# Fitting a minibinder to a PBP domain-containing protein

The surface covered by this 91-residue minibinder consists of exposed strand edges flanked by greasy patches on helices and loops. It belongs to a PBP domain-containing protein from Gammaproteobacteria. The binder's first strand pairs with two target strands, while its helices spread over the surrounding patches.

Target sequence: MGKLISNSQYIYRESKFNVSTLTESTGGEQCILAKSCDIGGVAREVKPQVTVLGAVKTLIGRDALAVIVSSDNPVDNLTLEQVRDIFTGQVTNWNAVGGPDQPIKAYIVKPNSATYGVFRQAVLGDEDYNGVNVIPFDAKMVSQVGNENGAIGQISASFLGNLKSIKAVTIDGQAPSTVKGAYPITRPLYLVTPGEPAGAVKDYIDWLLGPEGQKTISRLFATIG

Starting binder: QEPTITVYFVDPQLSLVFDVLAPNIPKNKKDIDPFDVIQKAIELFFKSEKFKELAKDDDDDDDEKIEKILNETLKEVKEKLKKEYSFYFEN

A model of the two together, with the target as the first chain:
Amino acid sequence: MGKLISNSQYIYRESKFNVSTLTESTGGEQCILAKSCDIGGVAREVKPQVTVLGAVKTLIGRDALAVIVSSDNPVDNLTLEQVRDIFTGQVTNWNAVGGPDQPIKAYIVKPNSATYGVFRQAVLGDEDYNGVNVIPFDAKMVSQVGNENGAIGQISASFLGNLKSIKAVTIDGQAPSTVKGAYPITRPLYLVTPGEPAGAVKDYIDWLLGPEGQKTISRLFATIG
Amino acid sequence: QEPTITVYFVDPQLSLVFDVLAPNIPKNKKDIDPFDVIQKAIELFFKSEKFKELAKDDDDDDDEKIEKILNETLKEVKEKLKKEYSFYFEN
């Protein structure tokens, strides 16, 4: 029962989009440069080398990276310094940050993910990860943290309302947010194209940037603006 | 038949979001909110047996295998969504 929607609120056209995932943070950029994809999604700032070669980036929103613990963990708030001390190995037990006598298991996704660099830049200052456990891909963080007492990690805040085994902690009293200056761990969401968007690619991007697309984006991420 | 627009994301949760928001949107006369479809997609992704088996493997860091299974999971989710929201996807 598919139909074209022809009322004043919507114009519907069927299109053929094939959406896939990669584990390497450069994959969306590299596929655009190699001309093996039409759109590359990038959840960090796009490398200047890519745009210097003629690719075009379009900001479609911002995402907050929540710091997550098991739903059973009684800790609800950490300072940014405490998060840094955990991920640099200087704090190794929850009792040092107002929690129970429970060893901390800090998790980060492997370095080829945008999350690794974004979290490092926002949290660690001049220090580097130490005493952390590496997982192979972002989505595994949900089960890793949700099923292990004492675990701490990070995931896109857009998932929090749908997953019950994990919870976000506030950082310096701030819930995950993309409001400027409120929450420290945010990242841009870009779509990268080989040049100026055209045809069905342009139609998609224009729709995303328009009021209907941004309405859905704002419920998951911050809108541009 | 028709040319496809190939989109790659690093993060499969973002892939799910933007697959739902791709220009298979829009709306028939029923009031289907794209946000509800996205929430269902995320639910189906984490409930997939393929994904759960991948997520249990503590020693697997083979990127090619991980990408294959994640993409098979995305495909499974899309097929289930087409059944539940057939008028939304117009297949």

All structures and outcomes here are computed, and none has been checked by experiment. Each step makes substitutions in the reference, meaning the best design so far, and is compared with it.

## The loops and first helix

What is the verdict on binder substitutions Lys27 to Asn and Asp57 to Asn? Neutral: predicted binding is about unchanged, and the reference stays. Position 27 gives up only a faint touch on target Tyr10 and Tyr12. Position 57 hydrogen-bonds to target Lys140 through its backbone, which Asn does too.

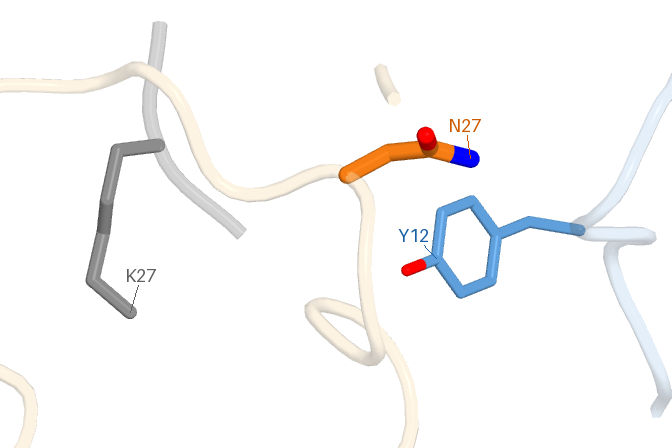
Lys27 to Asn near target Tyr12, with the old binder overlaid on the new pose, the old side chain gray, the new one orange and target residues blue. Each close-up shows one of several predicted models, with close polar atoms joined by dashes; only those that persist from model to model count as bonds in the text.

True or false: Glu90 to Asp with Asn91 to Ser would outperform the reference? False: they are predicted to tie, so neither substitution is kept. Binder Asn91 only brushes target Glu14, and neither new residue makes a lasting contact.

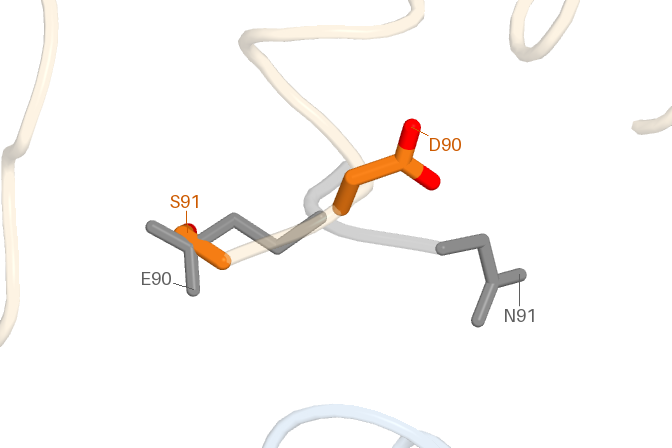
Glu90 to Asp and Asn91 to Ser, overlaid on the new pose, with no target residue close enough to draw.

Which way does binding move with Gln13 to Thr and Pro23 to Val? Neither way, by prediction, and the reference stands. Thr13 still rests against target Phe159. Val23 loses proline's contacts with target Phe17 and Tyr204, but the pose shifts and binder Ala22 meets Tyr204, perhaps compensating.

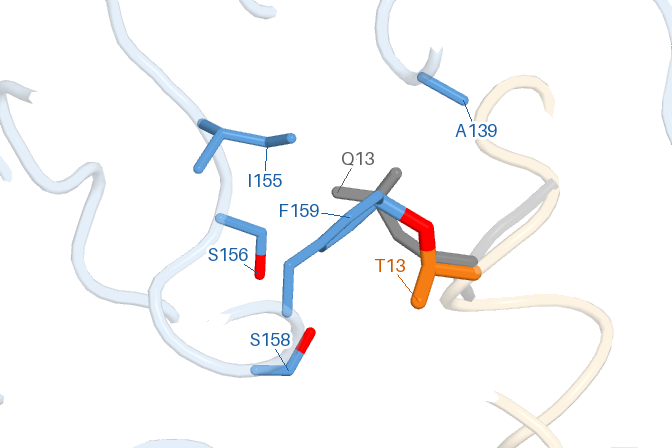
Gln13 to Thr beside target Ser156, Ser158 and Phe159.

## Around the paired strand

Would you expect Phe9 to Glu and Asp57 to Glu to help the binder engage? No, they are predicted to hinder it, and both are dropped. Phe9 lies against target Val19, Gly41 and Leu191 and pairs its backbone with Ser20 and Leu22, whereas Glu9 only grazes the target. Position 57 keeps its hydrogen bond, so the likelier cause is a charge placed in a hydrophobic site.

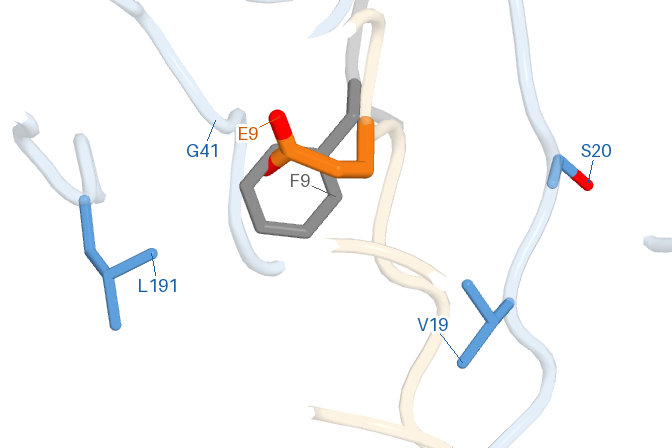
Phe9 to Glu among target Val19, Ser20, Gly41 and Leu191.

Is the variant with Tyr8 to Lys and Ala22 to Ser the better binder? Yes, it is predicted better and becomes the reference. Lys8 retains the backbone bonds to target Ile39 and Gly41, and its long side chain follows Leu22, Cys31 and Cys37 as the ring did. Ser22 touches target Phe17 more lightly than alanine did. These contacts do not explain the gain.

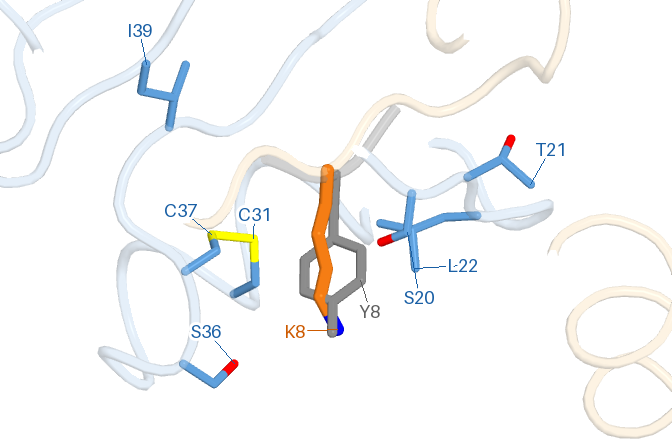
Tyr8 to Lys beside target Leu22, Cys31, Cys37 and Ile39.

Do Ile5 to Lys and Leu14 to Glu damage binding? They do: modelled binding suffers greatly, and both are discarded. Binder Ile5 pairs with target Lys16 and Asn18 and nestles against Phe17 and Val201; Lys5 loses all this and meets target Ser8 in a shifted pose. Glu14 trades hydrophobic contact with target Leu189 and Phe221 for contact with Thr23 and a salt bridge to Arg187. Either new charge could be responsible.

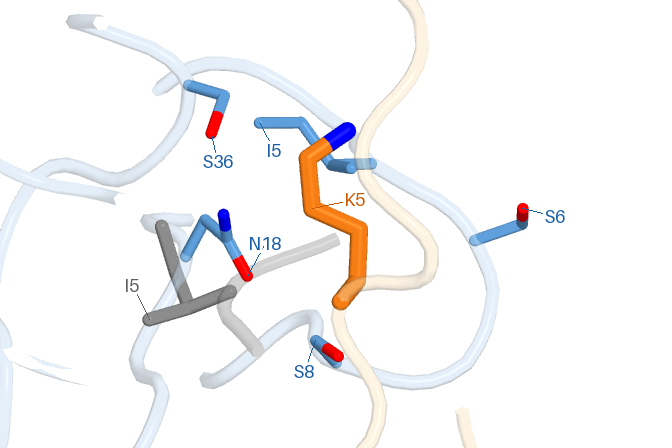
Binder Ile5 to Lys, overlaid on the new pose, near target Ser6, Ser8 and Asn18.

How do Val10 to Ala and Pro26 to Arg fare? Favourably: predicted binding improves, and both join the reference. Ala10 still touches target Ser25 and adds a backbone hydrogen bond with Gly41, while binder Ser15 gains a bond to target Thr21. Position 26 has no stable contact in either model. The smaller residue at 10 may let the backbone settle closer, although its effect is not isolated.

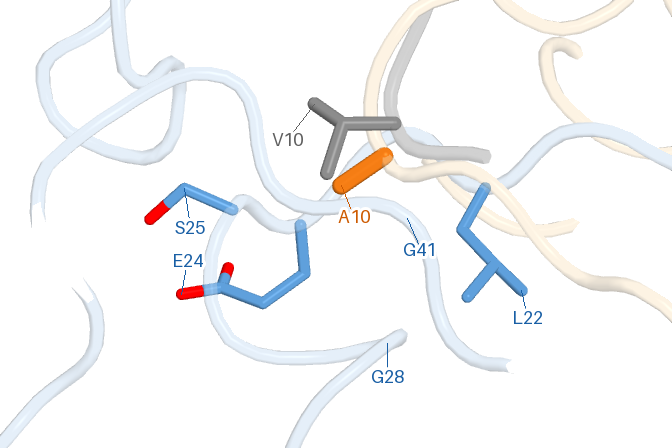
Val10 to Ala near target Glu24, Ser25 and Gly41.

## The outer helices and the strand

True or false: Glu43 to Asn, Leu54 to Met and Leu74 to Ala would together beat the reference? False: they are predicted to underperform and are set aside. Position 43 still skims target Asn162, and position 54 still meets Phe137. Ala74, however, loses leucine's hold on target Ser20 and Thr21, making the shortened side chain the main suspect.

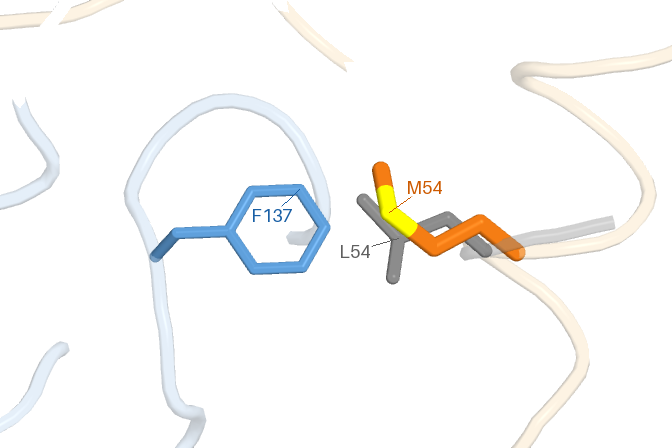
Leu54 to Met against target Phe137.

In which direction do Ile5 to Val and Val7 to Ala move binding? The prediction shows no clear movement, so the reference remains. Both keep their backbone pairing, although position 5 lets go of target Ala200 and position 7 of target Val19. Smaller nonpolar residues seem acceptable while the strand stays paired.

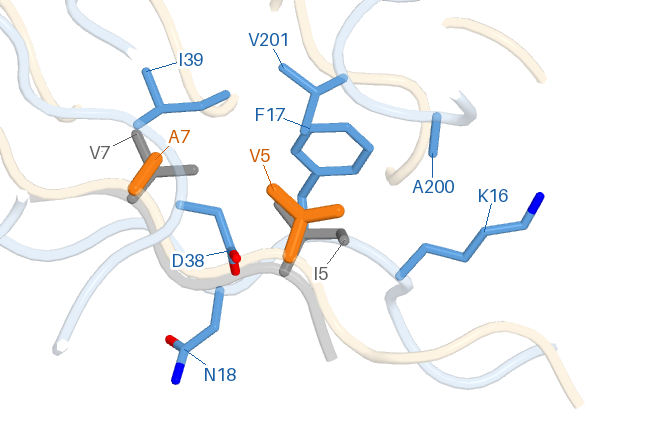
Ile5 to Val and Val7 to Ala beside target Phe17, Asn18, Ile39 and Val201.

Should Asp33 to Pro, Phe46 to Tyr and Ala55 to Gln help engagement? No, computed engagement seems unaffected, and none is retained. Pro33 forfeits a salt bridge to target Arg219, and Tyr46 keeps target Val142 and Leu163 but loses Ala139 and Phe159. Gln55 adds hydrogen bonds to target Lys140 and Ser143, so gains and losses may cancel.

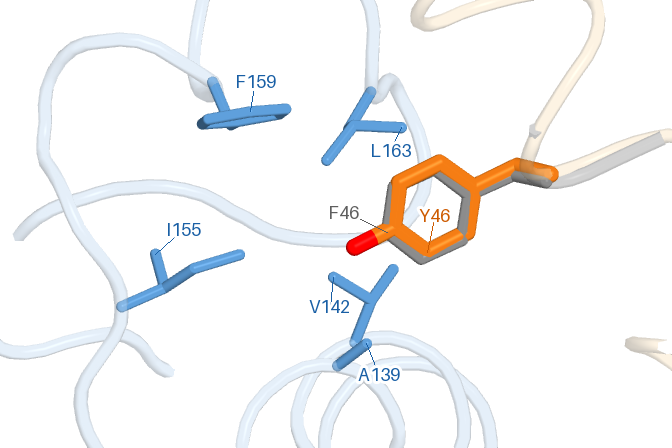
Phe46 to Tyr among target Ala139, Val142, Phe159 and Leu163.

## The aromatic patches and strand edges

Do Gln13 to Leu, Ser15 to Ala and Asn24 to Ser make a better binder? Yes, the variant is predicted better, and all three carry forward. Leu13 offers target Phe159 a nonpolar partner, and Ser24 hydrogen-bonds to the backbone of target Ser15 and Phe17, where asparagine had no lasting contact. Together these may outweigh the loss of binder position 15's hydrogen bonds and of binder Asp11's salt bridge to target Arg187.

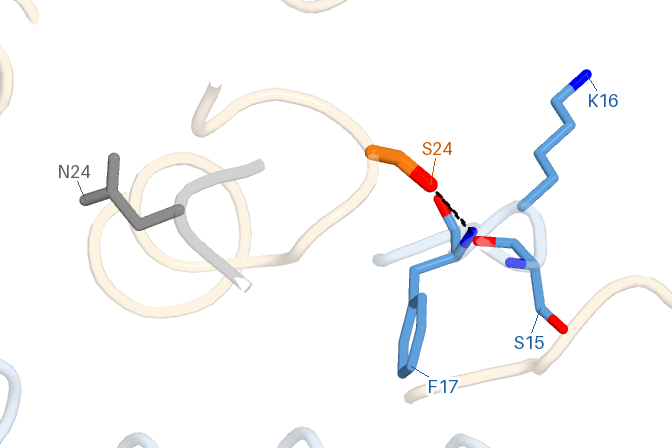
Asn24 to Ser, overlaid on the new pose, beside target Ser15, Lys16 and Phe17.

Is binding harmed by Lys29 to Ser and Leu74 to Met? It is not: predicted binding improves, giving a new reference. Ser29 lightly touches target Trp207, where lysine had no settled contact. Met74 covers target Ser20 and Thr21 as leucine did. Its flexible chain may fit better, but the contacts leave the reason unclear.

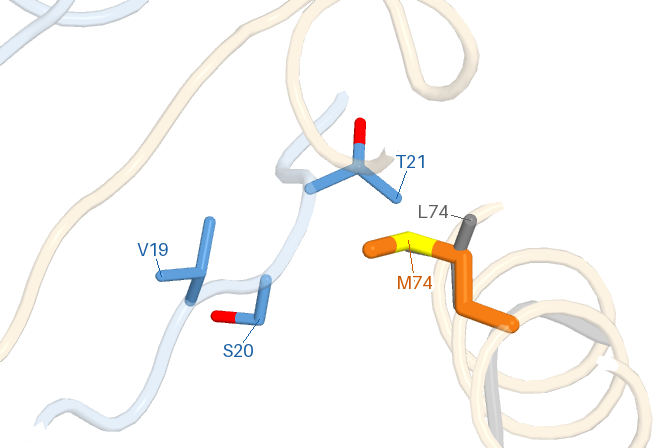
Leu74 to Met beside target Val19, Ser20 and Thr21.

What is the verdict on Leu21 to Phe and Asp57 to Gln? Unfavourable, with far weaker predicted binding, so the reference holds. Phe21 keeps target Trp207 and Leu208 and also reaches Gly213, Thr216 and Ile217, while Gln57 preserves the backbone bond. Yet binder Thr6 and Lys8 lose hydrogen bonds to target Asp38 and Ser20. The bulky ring may gain local contact at the strand's expense.

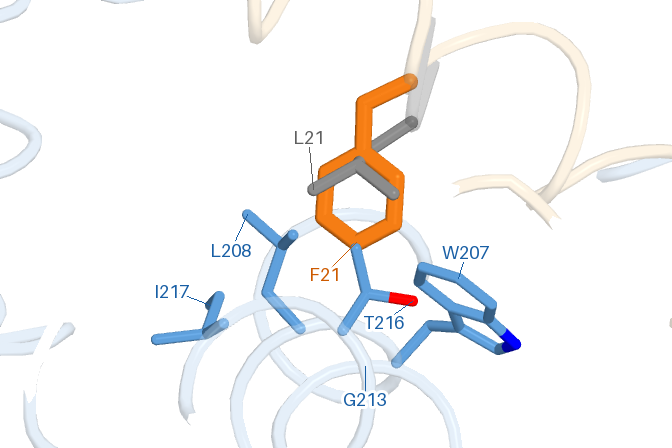
Leu21 to Phe among target Trp207, Leu208, Thr216 and Ile217.

True or false: Gln1 to Trp with Thr4 to Ser would outperform the reference? False: the prediction is a tie, and neither is adopted. Position 1 has no steady partner with either residue. Ser4 turns a faint contact with target Asn18 into a hydrogen bond, possibly offset by bonds lost between binder Thr6 and target Asp38.

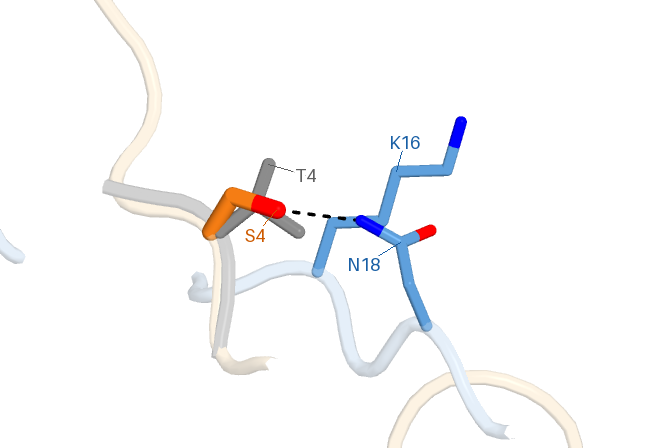
Thr4 to Ser near target Lys16 and Asn18.

Which way do Phe9 to Lys, Ala10 to Val and Leu13 to Asn send binding? Steeply downward in the prediction, and all are rejected. Lys9 keeps its backbone pairing but loses the ring's contacts with target Val19, Gly41 and Leu191. Val10 swaps a backbone bond to target Thr21 for contact with Glu24 and Ser25, while Asn13 stays on Phe159 and bonds to Ser158. Losing Phe9 probably matters, though positions 10 and 13 may contribute.

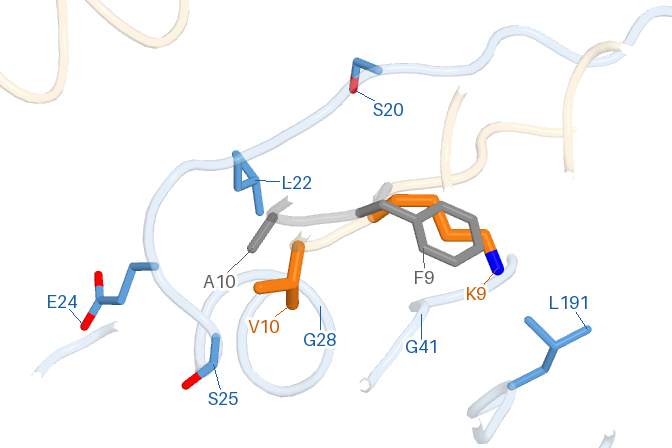
Phe9 to Lys and Ala10 to Val near target Ser20, Ser25, Gly41 and Leu191.

## The whole interface

The best design is the reference formed when Lys29 to Ser and Leu74 to Met are added. It also carries Lys8, Ala10, Leu13, Ala15, Ser22, Ser24 and Arg26. It is predicted to bind far better than the start, with a confidently modelled interface.

Its sequence: QEPTITVKFADPLLALVFDVLSPSIRKNSKDIDPFDVIQKAIELFFKSEKFKELAKDDDDDDDEKIEKILNETMKEVKEKLKKEYSFYFEN

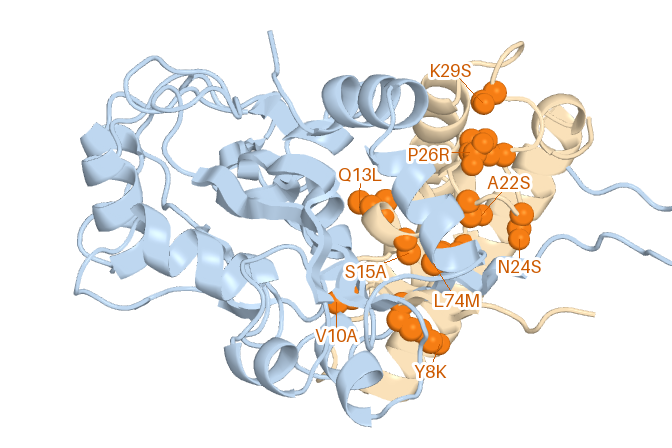
The whole final complex, with the target pale blue, the binder pale orange and side chains that differ from the start as orange spheres.

The predictions favour a binder whose positions 5 to 9 pair with both target strand edges. Position 5 suits Ile or Val, position 7 a small nonpolar residue, position 8 a long side chain such as Lys, and position 9 Phe, followed by a small residue at 10.

Around that strand, they favour Leu at binder positions 13 and 14 near target Phe159, Leu21 against target Trp207, Ser24 bonding to the target backbone, and Met74 over target Ser20 and Thr21. The substitutions tried at the binder's ends make little difference.

They disfavour variants with charges at 5, 9 or 14, a bulky ring at 21, or alanine at 74. Because every step combines substitutions, each of these preferences remains an inference.